# Substitutions in a nanobody against a lipocalin-like protein

The target is a lipocalin-like domain-containing protein from Bacteroidota.

Target sequence: MKFNTLKITAVALLSTLVTSCAQRLTGTWTVQRYETVTPGQQGVSLQNIGTMKFKNYGTGEKDLDYTVLGLTRAEHAPFKWTWNDGKYVSITGDDSVFSKTWIIIENKRNHQKWKSTDGTNHIQILELRK

Starting nanobody, numbered sequentially along the chain: QVQLQESGGGLVQAGGSLRLSCTTSGLTSSIIIYSWFRQAPGEEREFVGAISRSDGRTDYADSVKGRFTISRDNAKNTFYLQMNSLKTEDTAVYYCAALSLLRKEGPPLVIYWGQGTQVTVSS

The predicted pose of the binder on its target:
């Protein structure tokens, strides 16, 4: 009966459960690691580049500074996010490497690990720490 | 998807000048940073200078500030390293590099390297 009752109220309960799991993501996270894996080519490896703040109701702010090939890039911008059934996080906003759909690999209270691919051999890894 | 080729290396006397060129081809509109590195025998590759493709902002290693100038010509898909007041310690293989932001779904950052050109500074 719990599964059948859950199925009848599934939209509300699943929305509540997804919202409850998304509560783990809210707060301010240090971007501990951003890495790209590019076969046959040198990838990018960045560590401790700043913060991403995930707010209630699917908004957020990023405050990132990082150096690649000798030049610093700054990303100080709002973003929007959605939590998709514990499998994906979608980030939208400015035109940046962070604005994409991420596959959730680890979802812990103080550690997030996400992966993305563009449908080719370019793999991106994002790790967040509280 | 981006190819880089250095040219202009050679032998030059200390105190002299040399201009390196890096010609880019392929998906060159994806490039956001142009950079020069160098590597002396038995040493790690070291940063020399960089320029932003869009706004021309530059930065240089302390060892070359005031002597080297990086520039770009976006219409020719080429960027340059002007090296003045050369010293024997500037002897190295010079590599150009480019950072690209690929405009695909989930746009990754990708680094491309040239094959290197020898610069030899004689006393």
């Amino acid at each position: 009966m719990k599964f059948n009752t859950l199925k009848i109220t599934a939209v509300a309960l699943l929305s509540t459960l997804v919202t409850s799991c998304a509560q783990r993501l809210t707060g301010t996270w240090t971007v501990q690691r951003y890495e790209t894996v590019t076969p046959g080519q040198q990838g990018v490896s960045l560590q401790n580049i700043g913060t991403m703040k995930f707010k209630n109701y699917g908004t957020g702010e990023k405050d990132l500074d990082y150096t690649v090939l000798g030049l610093t890039r700054a990303e100080h911008a709002p973003f929007k996010w959605t939590w998709n059934d514990g499998k994906y996080v979608s980030i939208t906003g400015d035109d940046s490497v962070f604005s994409k759909t991420w596959i959730i690999i680890e979802n812990k209270r103080n550690h997030q690990k996400w992966k993305s691919t563009d449908g080719t051999n370019h793999i991106q890894i994002l790790e967040l720490r509280k | 998807q981006v190819q880089l080729q250095e040219s202009g290396g050679g032998l030059v006397q200390a105190g002299g000048s040399l201009r390196l060129s890096c010609t880019t081809s392929g998906l060159t509109s994806s490039i956001i940073i142009y950079s020069w590195f160098r590597q002396a025998p038995g040493e790690e590759r070291e940063f020399v200078g960089a320029i932003s493709r869009s706004d021309g902002r530059t930065d240089y290693a302390d060892s070359v500030k005031g002597r080297f100038t990086i520039s770009r010509d976006n219409a020719k898909n080429t960027f340059y390293l002007q090296m003045n007041s050369l010293k024997t310690e500037d002897t190295a293989v010079y590599y150009c590099a480019a950072l690209s932001l690929l405009r695909k779904e989930g746009p990754p950052l990708v680094i491309y390297w040239g094959q290197g050109t020898q610069v030899t500074v004689s006393s």

All structures and changes in binding described here come from computation, not from measurement.

Round 1. Lysine in place of the nanobody's Leu99, in CDR3, gives a large predicted loss. The leucine rests against the target's Val68 and Leu69, whereas the lysine variant cannot be placed on the target with confidence. A charged side chain probably suits this hydrophobic patch poorly. The starting design remains the parent.

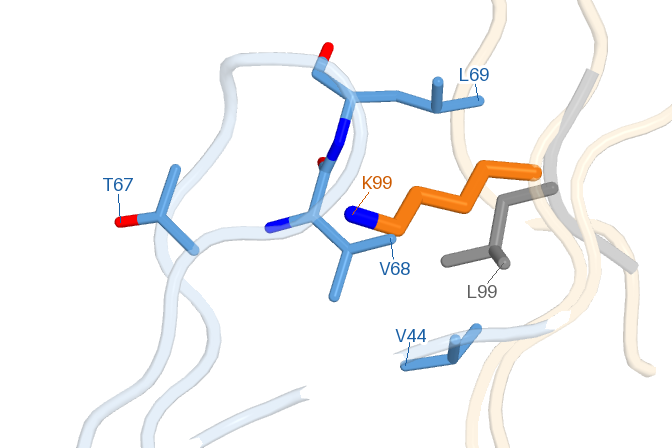
Lysine (orange) in place of Leu99 (gray), laid onto the parent's pose, with target Val44, Thr67, Val68 and Leu69 (blue). The close-ups each come from a single predicted structure, whose polar contacts are dashed; the text counts only contacts that most of the models share.

Round 2. Threonine in place of Lys104, also in CDR3, is predicted to be neutral. The lysine only grazes the target's Asp118, and threonine makes no lasting contact. Despite their opposite charges, the lysine and aspartate seem to contribute little as a pair. The parent is unchanged.

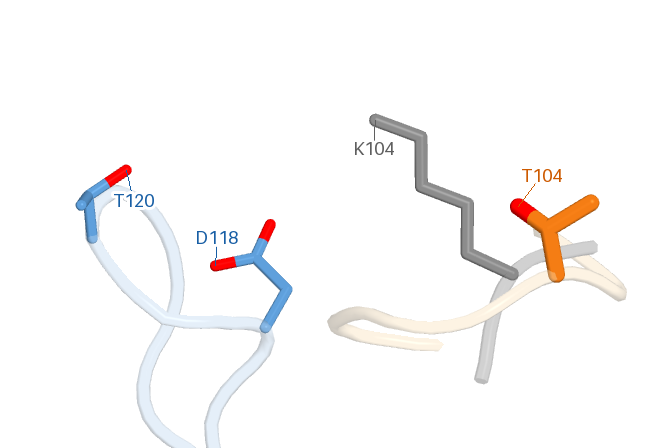
Threonine in place of Lys104, with target Asp118 and Thr120.

Round 3. Leucine in place of Ile32 in CDR1, together with asparagine in place of Arg103 in CDR3, comes out ahead in the prediction. Position 32 loosens its contact with the target's Arg73, and position 103 trades a salt bridge to the target's Asp95 for a glancing touch on Asp118. Elsewhere, the nanobody's Ile33, Pro108 and Val110 gain packing against target Arg73, Thr36 and Thr38, respectively, while its Gly106 loses a backbone hydrogen bond to target Gln124. The new packing may outweigh the lost bonds, but neither substitution can be credited alone. This variant becomes the parent.

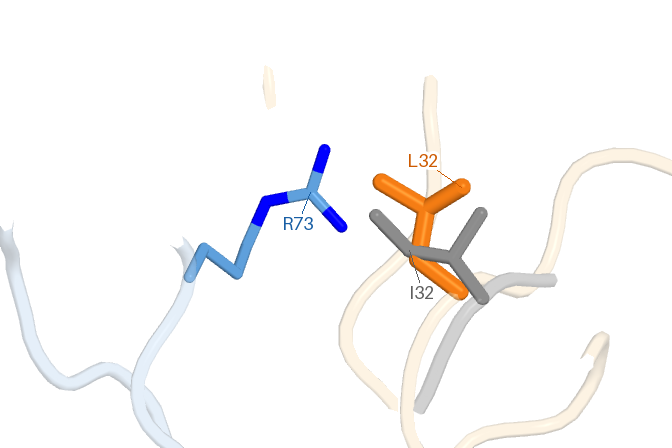
Leucine in place of Ile32, with target Arg73.

Round 4. With glutamine in place of Pro108 in CDR3, predicted binding is about the same. Proline lies against the target's Thr36, Thr38, His122 and Gln124. Glutamine keeps the latter pair and hydrogen-bonds to His122, but gives up the threonines. Nearby, the nanobody's Pro107 gains a backbone hydrogen bond to target Lys100, while its Leu109 loses one to target Thr36. Gains and losses appear to cancel, and proline stays.

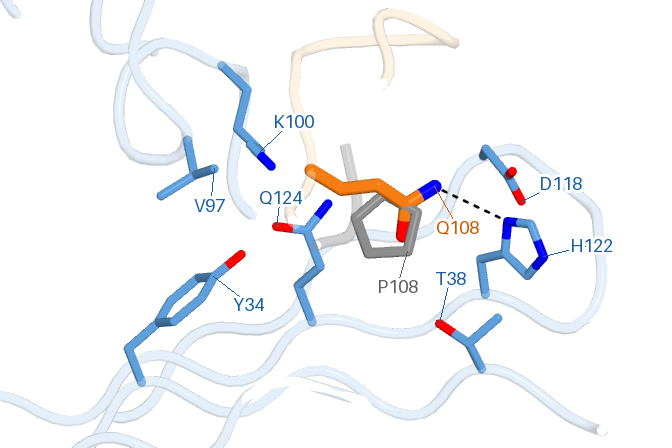
Glutamine in place of Pro108, with target residues including Thr38, Lys100, His122 and Gln124.

Round 5. Proline in place of Ile51, in CDR2, makes the nanobody much less likely to bind, by the model. Isoleucine hardly reaches the target's Leu71, yet the variant has no reliable pose, so direct contacts do not explain the result. Proline restricts the backbone and lacks an amide hydrogen, which may disturb CDR2 itself. The parent is kept.

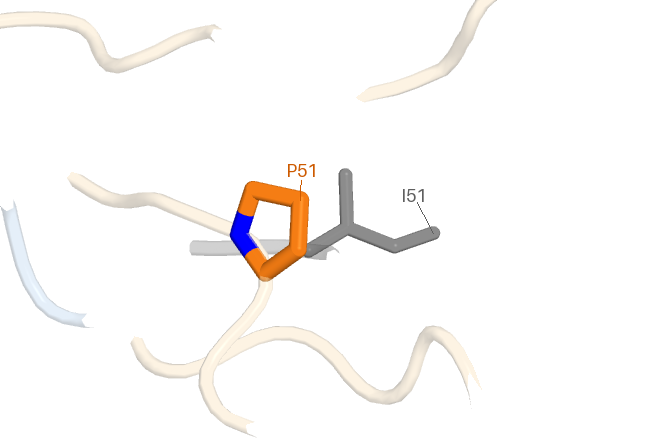
Proline in place of Ile51, with no target residue near enough to be drawn.

Round 6. Alanine in place of Leu109 and aspartate in place of Tyr112, both in CDR3, are together predicted to be deleterious. Alanine preserves the backbone hydrogen bond to the target's Thr36 but loses leucine's packing against Val44 and Val97. Aspartate hydrogen-bonds to the target's Gln41, where tyrosine provides packing. Shrinking the buried surface is a plausible cause, though the blame cannot be divided. Neither substitution is carried forward.

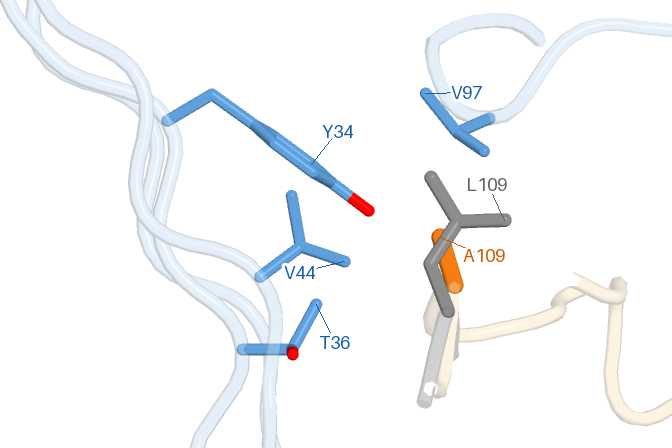
Alanine in place of Leu109, with target Tyr34, Thr36, Val44 and Val97.

Round 7. Serine in place of Gly106, in CDR3, brings a predicted gain. Glycine has no persistent contact in the parent, whereas serine brushes the target's Lys100, Ser116, Thr117, Asp118 and Gln124. These light contacts explain little by themselves. A small hydroxyl side chain may suit the polar surroundings, and replacing glycine may steady the loop. The serine variant is the new parent.

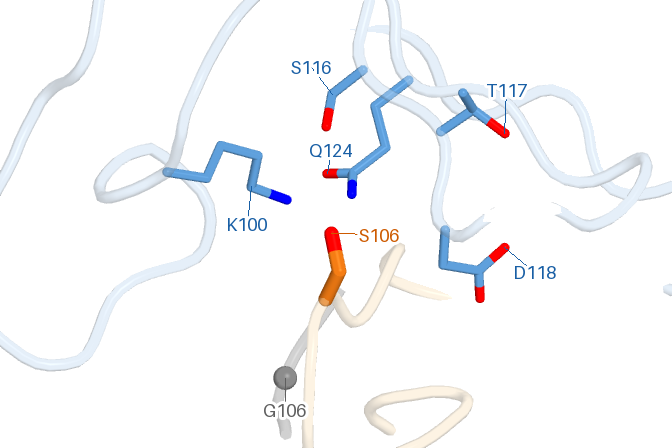
Serine in place of Gly106, with the earlier nanobody laid onto the new pose, beside target Lys100, Ser116, Thr117, Asp118 and Gln124.

Round 8. Tyrosine in place of Ser52 in CDR2, combined with glutamine in place of Ala97 in CDR3, falls far behind in the prediction. In the parent, the serine just reaches the target's Leu71 and the alanine sits against its Leu69. The variant yields no dependable pose. Either larger side chain could crowd these leucines, and glutamine also brings a polar group to a hydrophobic spot. The pair is discarded, with the cause unresolved.

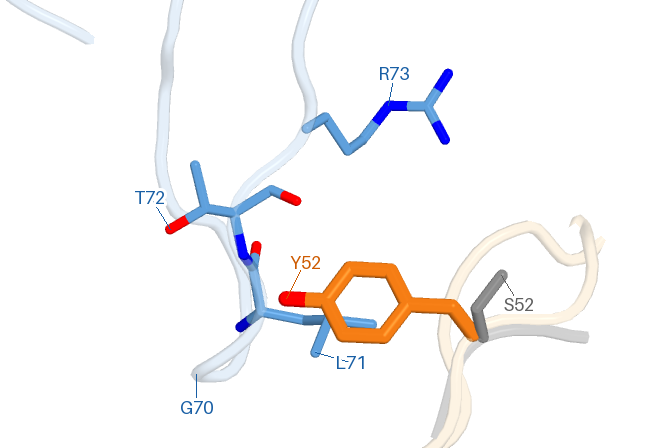
Tyrosine in place of Ser52, laid onto the parent's pose, with target Gly70, Leu71, Thr72 and Arg73.

Round 9. With phenylalanine in place of Ile111 in CDR3, the nanobody is expected to be a much weaker binder. Both residues contact the target's Val44 and Leu69, but phenylalanine loses the packing and backbone-to-backbone hydrogen bond with its Gln42. The nanobody's Ser35 also loses its hydrogen bond and packing with target Leu69, and some new packing elsewhere does not compensate. The ring seems too bulky here, even though it is hydrophobic. Isoleucine stays.

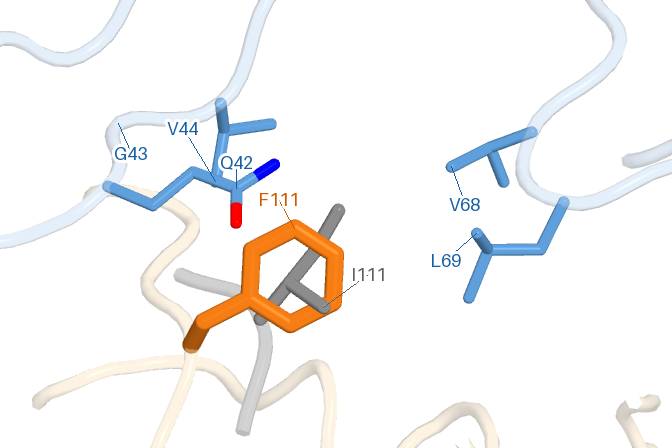
Phenylalanine in place of Ile111, with target Gln42, Gly43, Val44, Val68 and Leu69.

Round 10. A large predicted loss follows from tryptophan in place of Arg57, in CDR2. Arginine lies along the target's Leu71 and hydrogen-bonds to the backbone of its Thr72, while tryptophan merely skims Leu71. A long, flexible side chain can probably serve both roles where a rigid ring cannot. The parent stands.

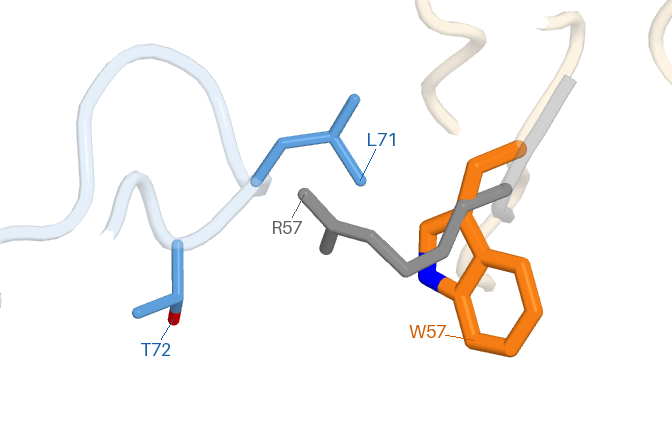
Tryptophan in place of Arg57, with target Leu71 and Thr72.

Round 11. Proline in place of Leu32 in CDR1 and threonine in place of Ser106 in CDR3 are jointly predicted to be strongly deleterious. In the current parent, Leu32 does pack against the target's Arg73, which proline scarcely touches. Of serine's light contacts, threonine retains only target Asp118. Proline may distort CDR1, or threonine's extra methyl group may fit poorly, and this round cannot tell which. Both are dropped.

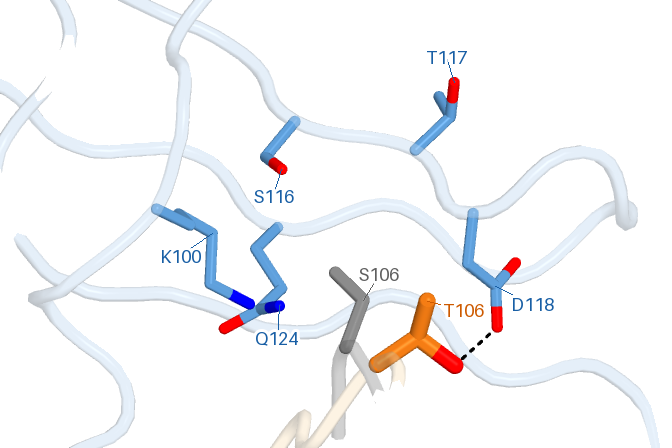
Threonine in place of Ser106, with target Lys100, Ser116, Thr117, Asp118 and Gln124.

Round 12. Leucine in place of Ala50, in CDR2, comes out far behind in the prediction. It keeps alanine's contact with the target's Leu71 and adds Gly70. However, the nanobody's Arg57 loses its hydrogen bond to target Thr72, and its Ser35 and Ile33 lose packing against target Leu69 and Arg73, respectively. The larger side chain probably displaces this target segment, so an added contact costs better ones. Alanine is retained.

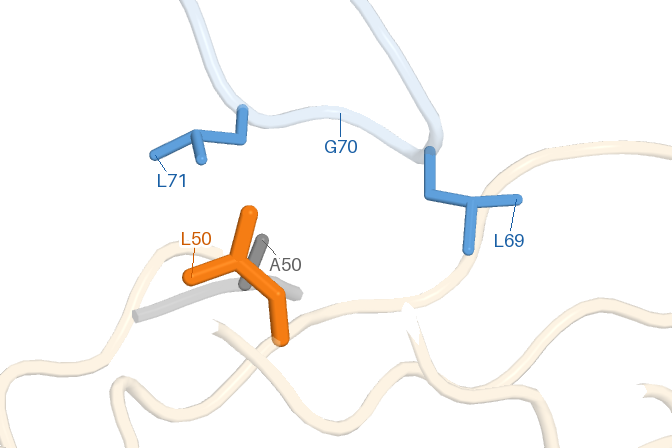
Leucine in place of Ala50, with target Leu69, Gly70 and Leu71.

Round 13. Valine in place of Ala98, in CDR3, leaves the nanobody less likely to bind, by the model. Both side chains are only marginally in touch with the target's Leu69, and the nanobody's Leu109 even gains packing against target Tyr34. The contacts do not account for the outcome, although a branched residue might strain the base of the loop. The parent does not change.

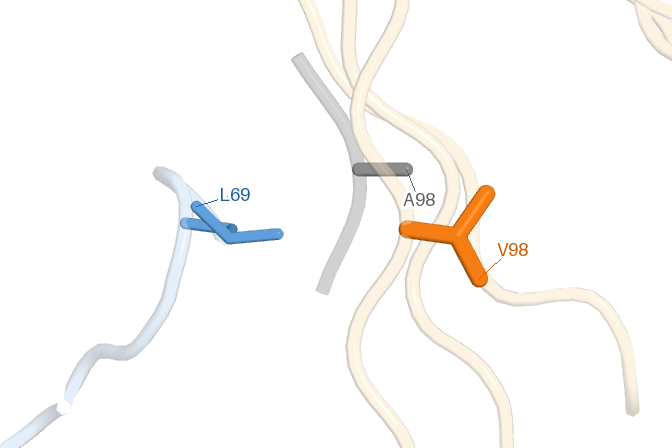
Valine in place of Ala98, with target Leu69.

Round 14. Tyrosine in place of Pro108, in CDR3, is predicted to be beneficial. It gives up proline's packing against the target's Thr36 and Thr38, keeps Gln124, and adds Asp118, His122 and Ile123, with hydrogen bonds to the backbones of Asp118 and His122. The nanobody's Pro107 gains backbone hydrogen bonds to target Lys100 and Gln124, and its Leu109 packs against target Tyr34. Since glutamine here was neutral, the advantage probably lies in pairing a broad ring with a well-placed hydroxyl. This variant takes over as the parent.

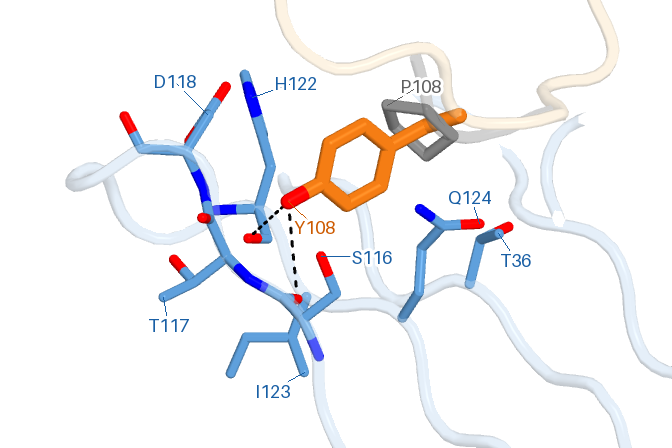
Tyrosine in place of Pro108, with target residues including Asp118, His122, Ile123 and Gln124.

Round 15. Valine in place of Leu101, in CDR3, makes no clear difference in the prediction. Either side chain only brushes the target's Val97. The nanobody's Tyr108 loses its hold on target Asp118 but gains a hydrogen bond to His122, and peripheral packing shifts. These changes seem to balance, and leucine stays.

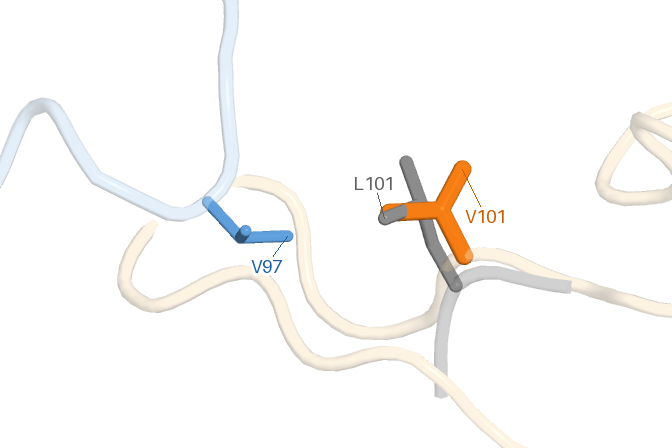
Valine in place of Leu101, with target Val97.

The best design overall is the parent from round 14, carrying Leu32, Asn103, Ser106 and Tyr108. It has a confidently modelled interface and is expected to be a much stronger binder than the starting nanobody.

Final sequence: QVQLQESGGGLVQAGGSLRLSCTTSGLTSSILIYSWFRQAPGEEREFVGAISRSDGRTDYADSVKGRFTISRDNAKNTFYLQMNSLKTEDTAVYYCAALSLLNKESPYLVIYWGQGTQVTVSS

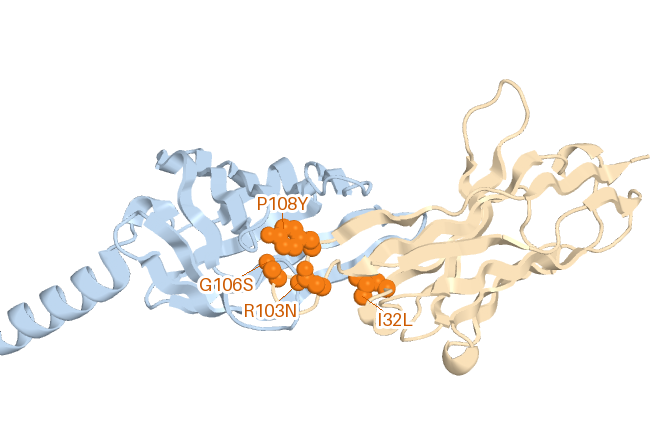
The final complex, with the target in pale blue, the nanobody in pale orange and the side chains at positions 32, 103, 106 and 108 as orange spheres.

Against this target, the predictions favor a close, mostly hydrophobic fit around its Val68, Leu69 and Leu71. The nanobody supplies this through Ile33, Phe37, Phe47, Leu99, Ile111 and Trp113, with small alanines at 50, 97 and 98. Its Ser35 and Arg57 add hydrogen bonds to the target backbone at Leu69 and Thr72.

Further along CDR3, the predictions favor serine at 106 and a hydrogen-bonding aromatic at 108, facing the target's Asp118 and His122 to Gln124. They also support keeping Leu109 against target Val44 and Val97 and Tyr112 against target Gln41, although these were only changed together. Nanobody positions 101 and 104 appear tolerant, and the salt bridge from 103 seems dispensable. The changes to avoid, by the model, are a charge at 99, extra bulk at 50, 98 or 111, proline at 51, and a large ring in place of Arg57.